Designing a minibinder against YfaA

The target is YfaA from Lactococcus, possibly a single domain of it, with this sequence: MLLAVNIAVVGVIGYRITRHRDQQLLDKVSVIKGVNKVADLSTNTEQLNTVMNKYLNEFQGNQMTYKFYLSDKAVLEGSYKLFGTKIPLYLYFEPYALNDGSINLQVTSISIGTLSLPAKTALSYIKGAYKLPPFVNINANKQEVLIDLPQIAIGKDTFLQAGKLDIKSDQFVFHVMQK

The starting design is a helical minibinder of 70 residues: QDDEDEEEELFQALLRFLRELYERAMRESGARDPEERERIRREYEEFMRFLEEFHERFMRERRERERAAQ

Predicted complex (target, then binder):
Amino acid sequence: MLLAVNIAVVGVIGYRITRHRDQQLLDKVSVIKGVNKVADLSTNTEQLNTVMNKYLNEFQGNQMTYKFYLSDKAVLEGSYKLFGTKIPLYLYFEPYALNDGSINLQVTSISIGTLSLPAKTALSYIKGAYKLPPFVNINANKQEVLIDLPQIAIGKDTFLQAGKLDIKSDQFVFHVMQK
Amino acid sequence: QDDEDEEEELFQALLRFLRELYERAMRESGARDPEERERIRREYEEFMRFLEEFHERFMRERRERERAAQ
């Protein structure tokens, strides 16, 4: 499994708040003190889809293409060329903002072509197959992919925290933090 | 254990899926283009070799982590 998790899902992809899971999925230590919030970035589903697909465009290749769809669920749709044939790939997940500013991607379904993969087992395989970036952590037993968004620098001493990921109200808020 | 059996079962299902995909590609390439058939065959053999080597490493590393946790 050389696919999507290594690339687009890792960085900035599917954002979705569900009303039922935000607080239950917090397994991480609180954000370290000594940083200041300098701004909030408010956006919506349409803008997120545009930004995410623009970002994914840098990873498009002759053998693999990616598309991201955020509606009532987050979907990473891929097309992988193998044996002269394009194979559809689908990754479904629900994103949650955690109290420490991380994003938890709850993986609900994975398929490649006509082969439906058990998500737990597929994630275990992916975790073992790749040297993942340090801001990506897979918990296969919980079918979770944790994106430690605060660990990703977006400028000098600047990073983002996920604040609100609410697909139903079409509201996404990120805190711009500076050390 | 149950996790090890599931991982082996996934691997076997993946091998079966890729073989079916390869056989379809060989049927659709037809006998009229031997160079295309040879490219597909080489791609299949290389991909299967890679996948088998990866699976063996994955299973070995999984067992090593399991022992370190005890």

The site on YfaA includes a strand and loop around Y80, L82 and F83, a stretch from I112 to P118, and a helix bearing T121, S124, Y125 and A129. All structures and binding effects here come from computation rather than experiment. Mutations always refer to the binder, and each variant is built on the best design so far and compared with it.

Problem: What follows from L to F at position 10, F to M at 17, L to R at 18 and E to M at 61?

Solution: The predicted effect is negative. Neither the start nor this variant can be placed reliably on YfaA, so contacts offer no explanation.

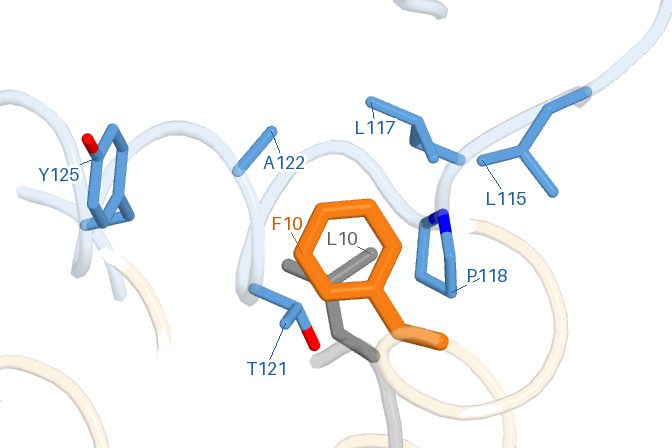
L to F at position 10 near target T121 and Y125, with the old side chain gray, the new orange and target residues blue. Dashes in these pictures mark polar contacts in a single prediction; only those that persist from model to model count as bonds in the text.

Problem: What about E to P at position 43 with F to M at 58?

Solution: This scores below the start, again without a trustworthy placement. Proline may disturb the second helix, though that is an inference.

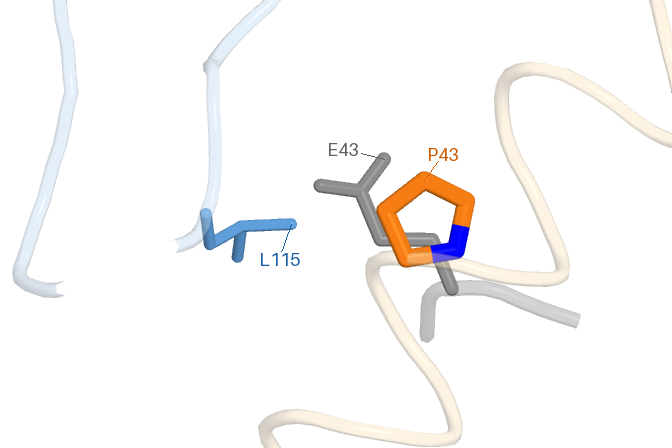
E to P at position 43, binders superimposed, with target L115.

Problem: How do L to Q at position 10, F to N at 11, L to Y at 14 and F to Y at 54 fare?

Solution: Predicted binding is weaker. All four add polarity, but there are no dependable contacts to interpret.

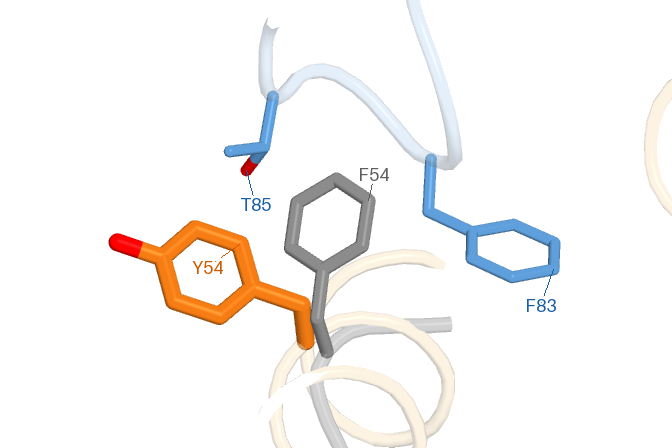
F to Y at position 54, binders superimposed, with target F83 and T85.

Problem: What comes of A to L at position 25, E to Y at 43, Y to R at 44 and F to L at 47?

Solution: The variant scores below the start, and its uncertain placement leaves the cause open.

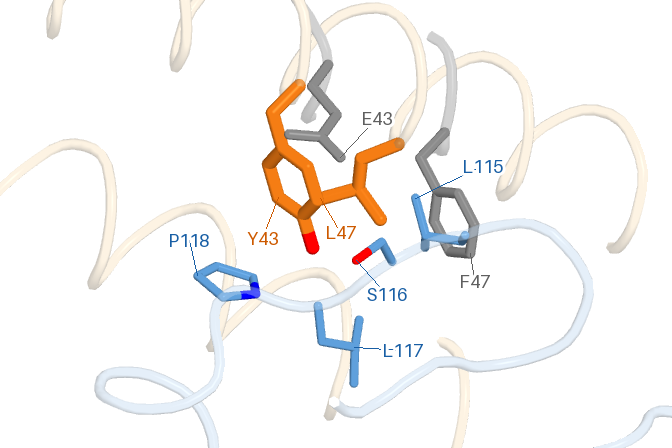
E to Y at position 43 and F to L at 47, binders superimposed, with target L115 to P118.

Problem: And L to M at position 14, F to L at 54, F to A at 58 and E to A at 64?

Solution: The predicted effect is negative, with no clear interface to say why. The start stays in place.

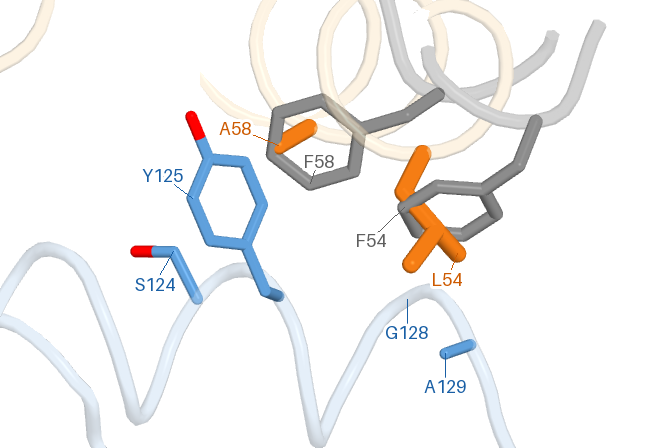
F to L at position 54 and F to A at 58, near target Y125 and A129.

Problem: What happens with E to H at position 7 and F to Y at 17?

Solution: Predicted binding is stronger, and both mutations are kept. A well-defined complex now appears. Binder H7 rests against target T121, S124 and Y125, hydrogen bonding to S124 and making a backbone hydrogen bond with Y125. Binder Y17 lies against target I112, G113 and L115 and hydrogen bonds to the T114 backbone. Rings with polar groups plausibly suit these mixed surfaces, but neither mutation can be credited alone.

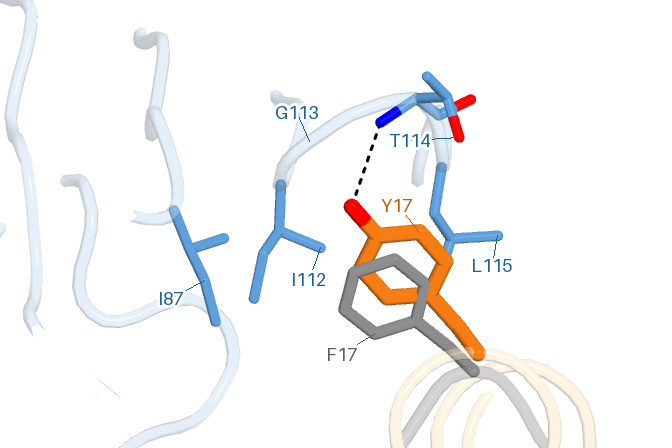
F to Y at position 17, near target I112, T114 and L115.

Problem: What do L to M at position 14, Y to S at 17, Y to H at 22 and L to R at 51 do?

Solution: Predicted binding is far weaker, and the placement becomes unreliable. Binder L14 and Y17 had covered target L115, while binder Y22 met target F83. Serine probably cannot replace the ring at 17, though the other mutations may contribute.

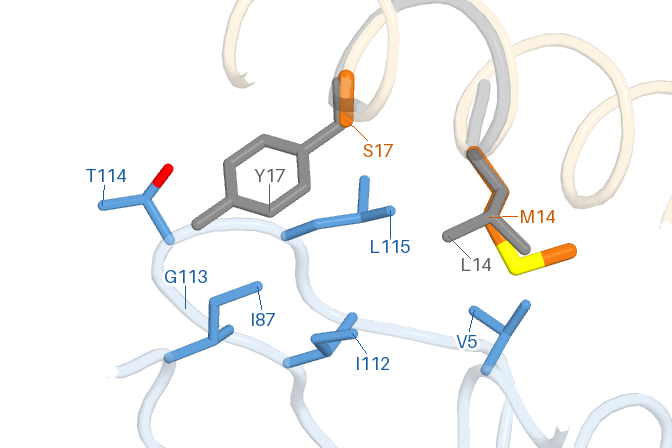
Y to S at position 17 and L to M at 14, binders superimposed, near target I112 and L115.

Problem: How about H to F at position 7 with A to E at 13?

Solution: This scores below the best design so far. Binder F7 still meets target T121 and S124 but loses the histidine's hydrogen bonds and its contact with target Y125, a likely cost. Binder position 13 only grazes target L115 either way.

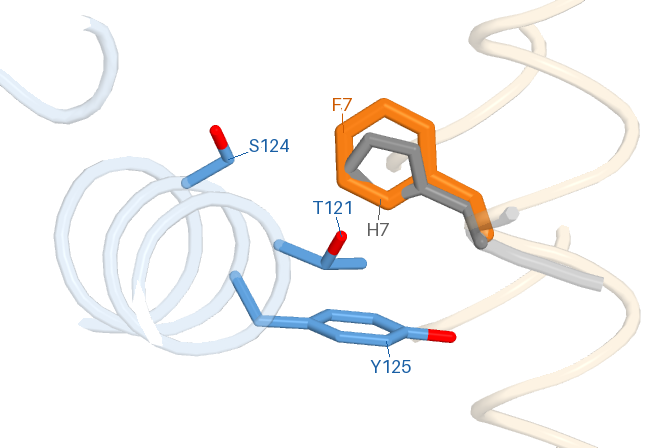
H to F at position 7, near target T121, S124 and Y125.

Problem: Where do F to L at position 54 and R to L at 62 lead?

Solution: The predicted effect is negative, and the complex is no longer well defined. Binder F54 had leaned on target Y125 and A129, while binder R62 brushed target S124. The smaller leucine at 54 may give too little support in this setting.

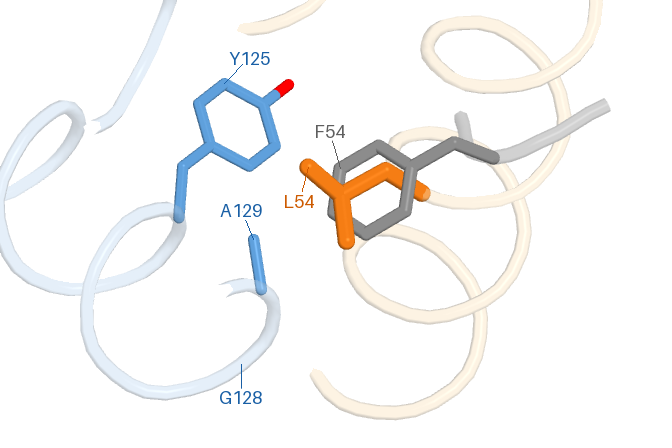
F to L at position 54, near target Y125, G128 and A129.

Problem: What results from E to S at position 6, Y to A at 17, E to Y at 43 and F to M at 58?

Solution: The variant scores far below the best design so far and cannot be placed reliably. Binder Y17 and E43 had hydrogen bonded to the target backbone at T114 and F83, respectively, so two anchors may have gone at once.

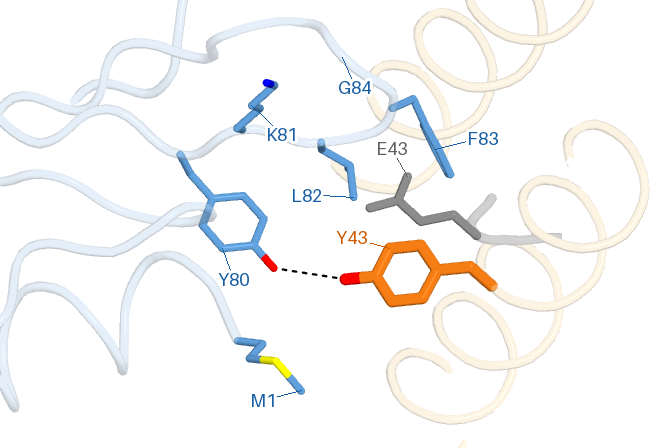
E to Y at position 43, near target L82 and F83.

Problem: What about D to E at position 3, Y to F at 22, F to M at 47 and F to A at 58?

Solution: This scores above the best design so far, and all four carry forward. The longer binder E3 gains a hydrogen bond to target S124, binder F22 keeps target F83, and binder position 47 shifts from target M1, L3 and L82 to Y80. Binder position 58 trades target S124 for A129 while keeping Y125.

The small alanine may let the second helix settle closer, since binder H55, R57 and E61 now meet target Y125, A129 and G128, respectively. Binder H7 meanwhile gives up target T121 and its backbone hydrogen bond.

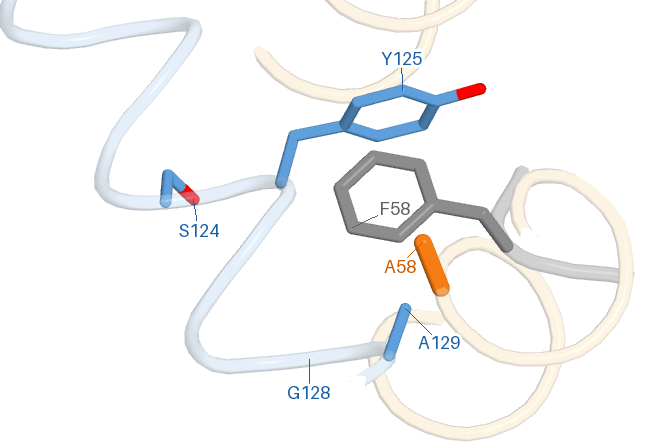
F to A at position 58, near target Y125 and A129.

Problem: How do L to E at position 14, E to K at 43, Y to F at 44 and L to E at 51 fare?

Solution: Predicted binding is much weaker, with no dependable placement. Both leucines had lightly touched target Y125, and binder E43 and Y44 had met target F83. Placing acids near a largely nonpolar surface and reversing the charge at 43 are both plausible costs.

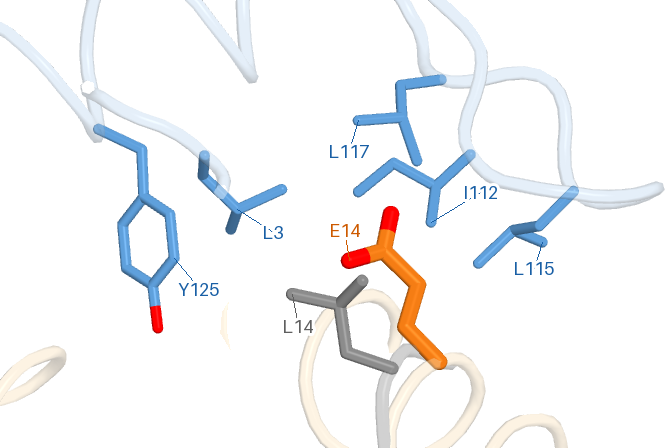
L to E at position 14, binders superimposed, near target I112, L115 and L117.

Problem: What comes of F to H at position 11 with F to L at 54?

Solution: Predicted binding is about the same, and neither is kept. Binder position 11 still skims target Y125. Binder L54 holds target A129 and Y130 but loses Y125, while nearby contacts rearrange.

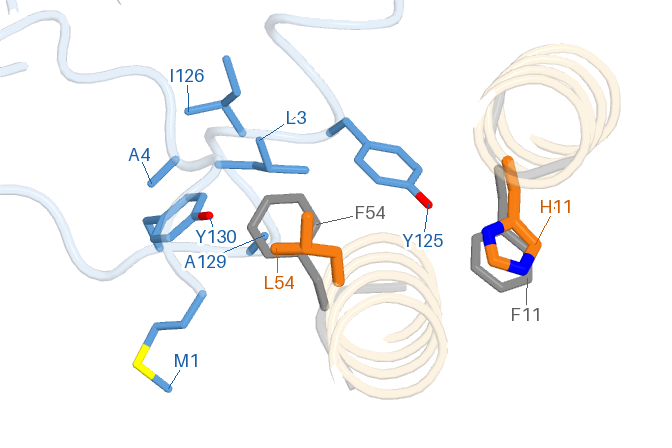
F to L at position 54 and F to H at 11, near target Y125 and Y130.

Problem: And L to F at position 10, F to Q at 11, L to R at 21 and F to Y at 54?

Solution: The predicted effect is strongly negative, leaving the complex uncertain. Binder L10 had fitted against target T121, A122 and Y125, and binder L21 against target F83 and I87. Extra bulk at the first patch or charge at the second could be responsible.

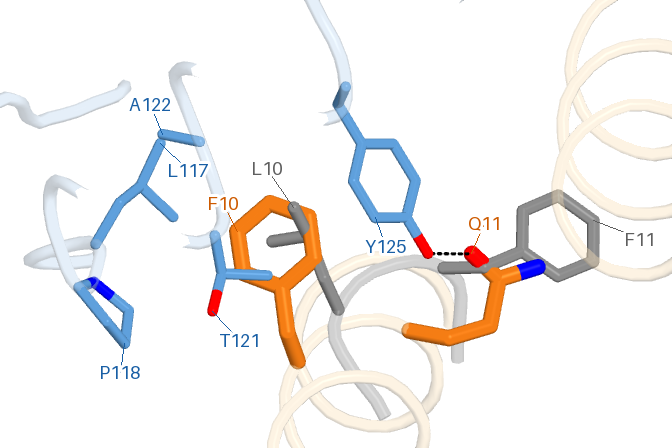
L to F at position 10 and F to Q at 11, near target T121 and Y125.

Problem: What follows from A to M at position 13, F to L at 54, E to G at 61 and R to L at 62?

Solution: The predicted effect is strongly positive, and all four are kept. Where alanine only grazed target L115, the longer, nonpolar M13 lies against both L115 and P118. Binder L54 retains target Y125, A129 and Y130, while binder G61 and L62 make only glancing contact. Binder R65 gains hydrogen bonds to target S124, despite approaching the like charge of target K127.

The same mutations at 54 and 62 scored below an earlier design as a pair, so their value appears to depend on the surrounding sequence.

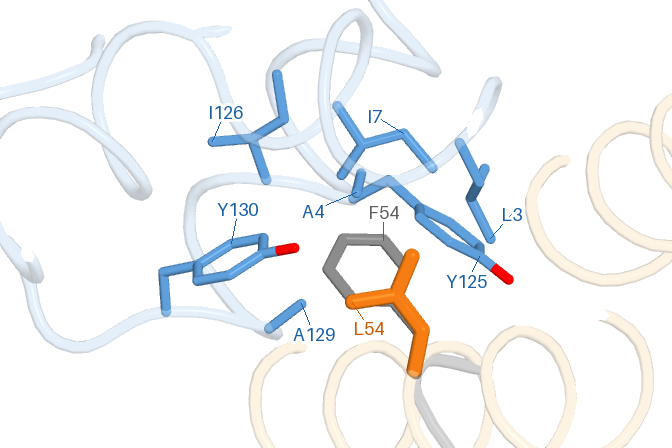
F to L at position 54, near target Y125, A129 and Y130.

Problem: What do E to Q at position 6 and L to M at 14 do?

Solution: The predicted effect is neutral, so neither is adopted. Binder position 6 still brushes target T121, and binder position 14 exchanges light contacts with target I112, L115 and L117 for firmer contact with Y125.

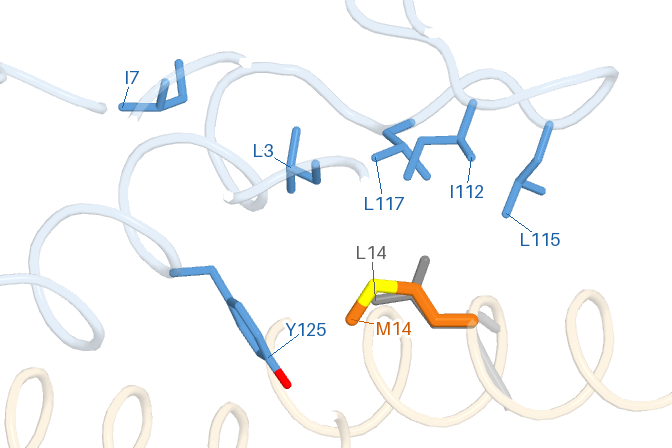
L to M at position 14, near target L115 and Y125.

Problem: How about L to V at position 10, L to F at 14, F to N at 22 and L to Q at 51?

Solution: Predicted binding is far weaker. Binder F14 sits against target L2, I112 and L115, but binder position 10 leaves target Y125 for P118, which binder M13 loses. Target F83 now faces polar binder N22 and loses binder L18. The new contacts apparently cannot repay these losses.

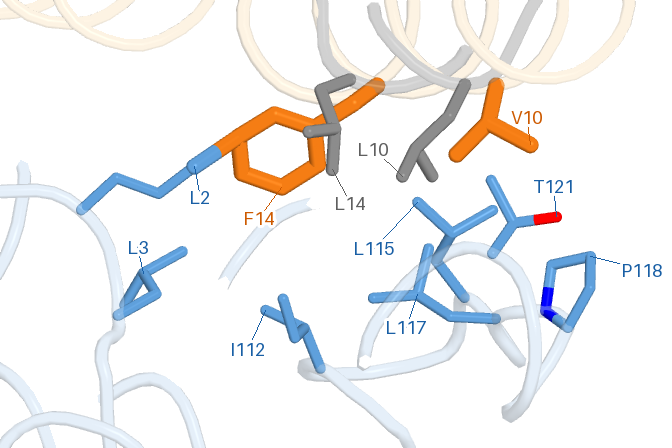
L to V at position 10 and L to F at 14, near target L115, P118 and T121.

Problem: What happens with L to Y at position 10, M to R at 47, L to H at 54 and A to M at 58?

Solution: This scores far below the best design so far. Binder position 10 loses target Y125, position 47 moves from target Y80 to L82, and position 54 merely skims Y125. Binder H7 and H55 also lose hydrogen bonds, suggesting a looser hold on the target helix.

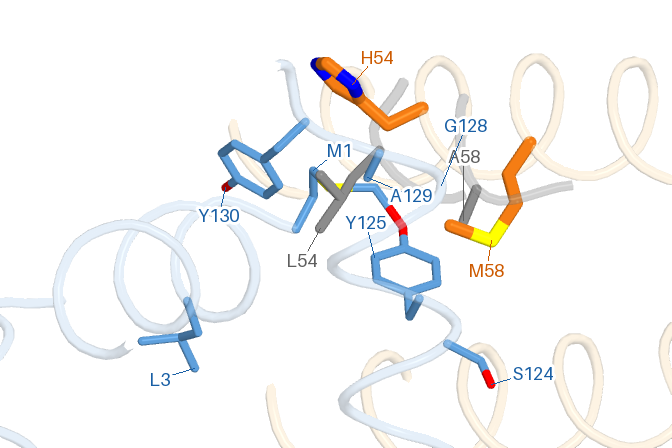
L to H at position 54 and A to M at 58, near target Y125 and A129.

The overall best design is the variant that introduced M13, and it scores far above the start. It carries E3, H7, M13, Y17, F22, M47, L54, A58, G61 and L62: QDEEDEHEELFQMLLRYLRELFERAMRESGARDPEERERIRREYEEMMRFLEELHERAMRGLRERERAAQ

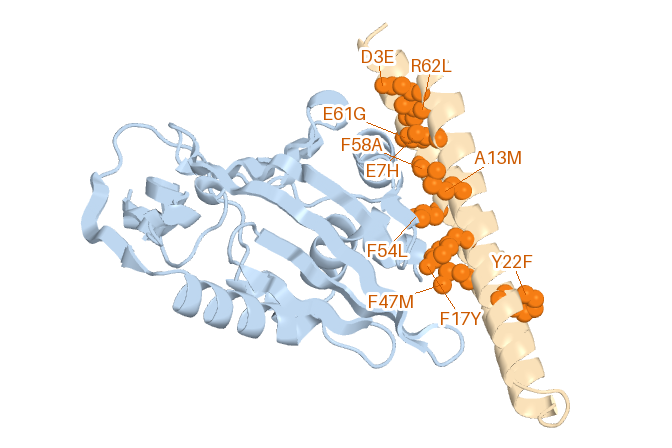
The final complex, with the target pale blue, the binder pale orange and side chains changed from the start as orange spheres.

The predictions favor a binder that covers three patches. Target F83 takes a mostly nonpolar surround from binder L18, L21, F22, A25, I40 and Y44, with binder E43 hydrogen bonding to its backbone. The stretch around target L115 suits a long nonpolar side chain at binder position 13 and a tyrosine at 17 that reaches the target backbone. The helix around target Y125 suits binder leucines at 10 and 54 and a small residue at 58, edged by hydrogen bonds from binder H7, H55, R57 and R65.

Since mutations always came in groups, individual preferences remain inferences. Still, the predictions argue against shrinking binder Y17, replacing binder E43, removing hydrogen bonding at binder position 7, or putting charge at binder positions 14, 21, 47 and 51.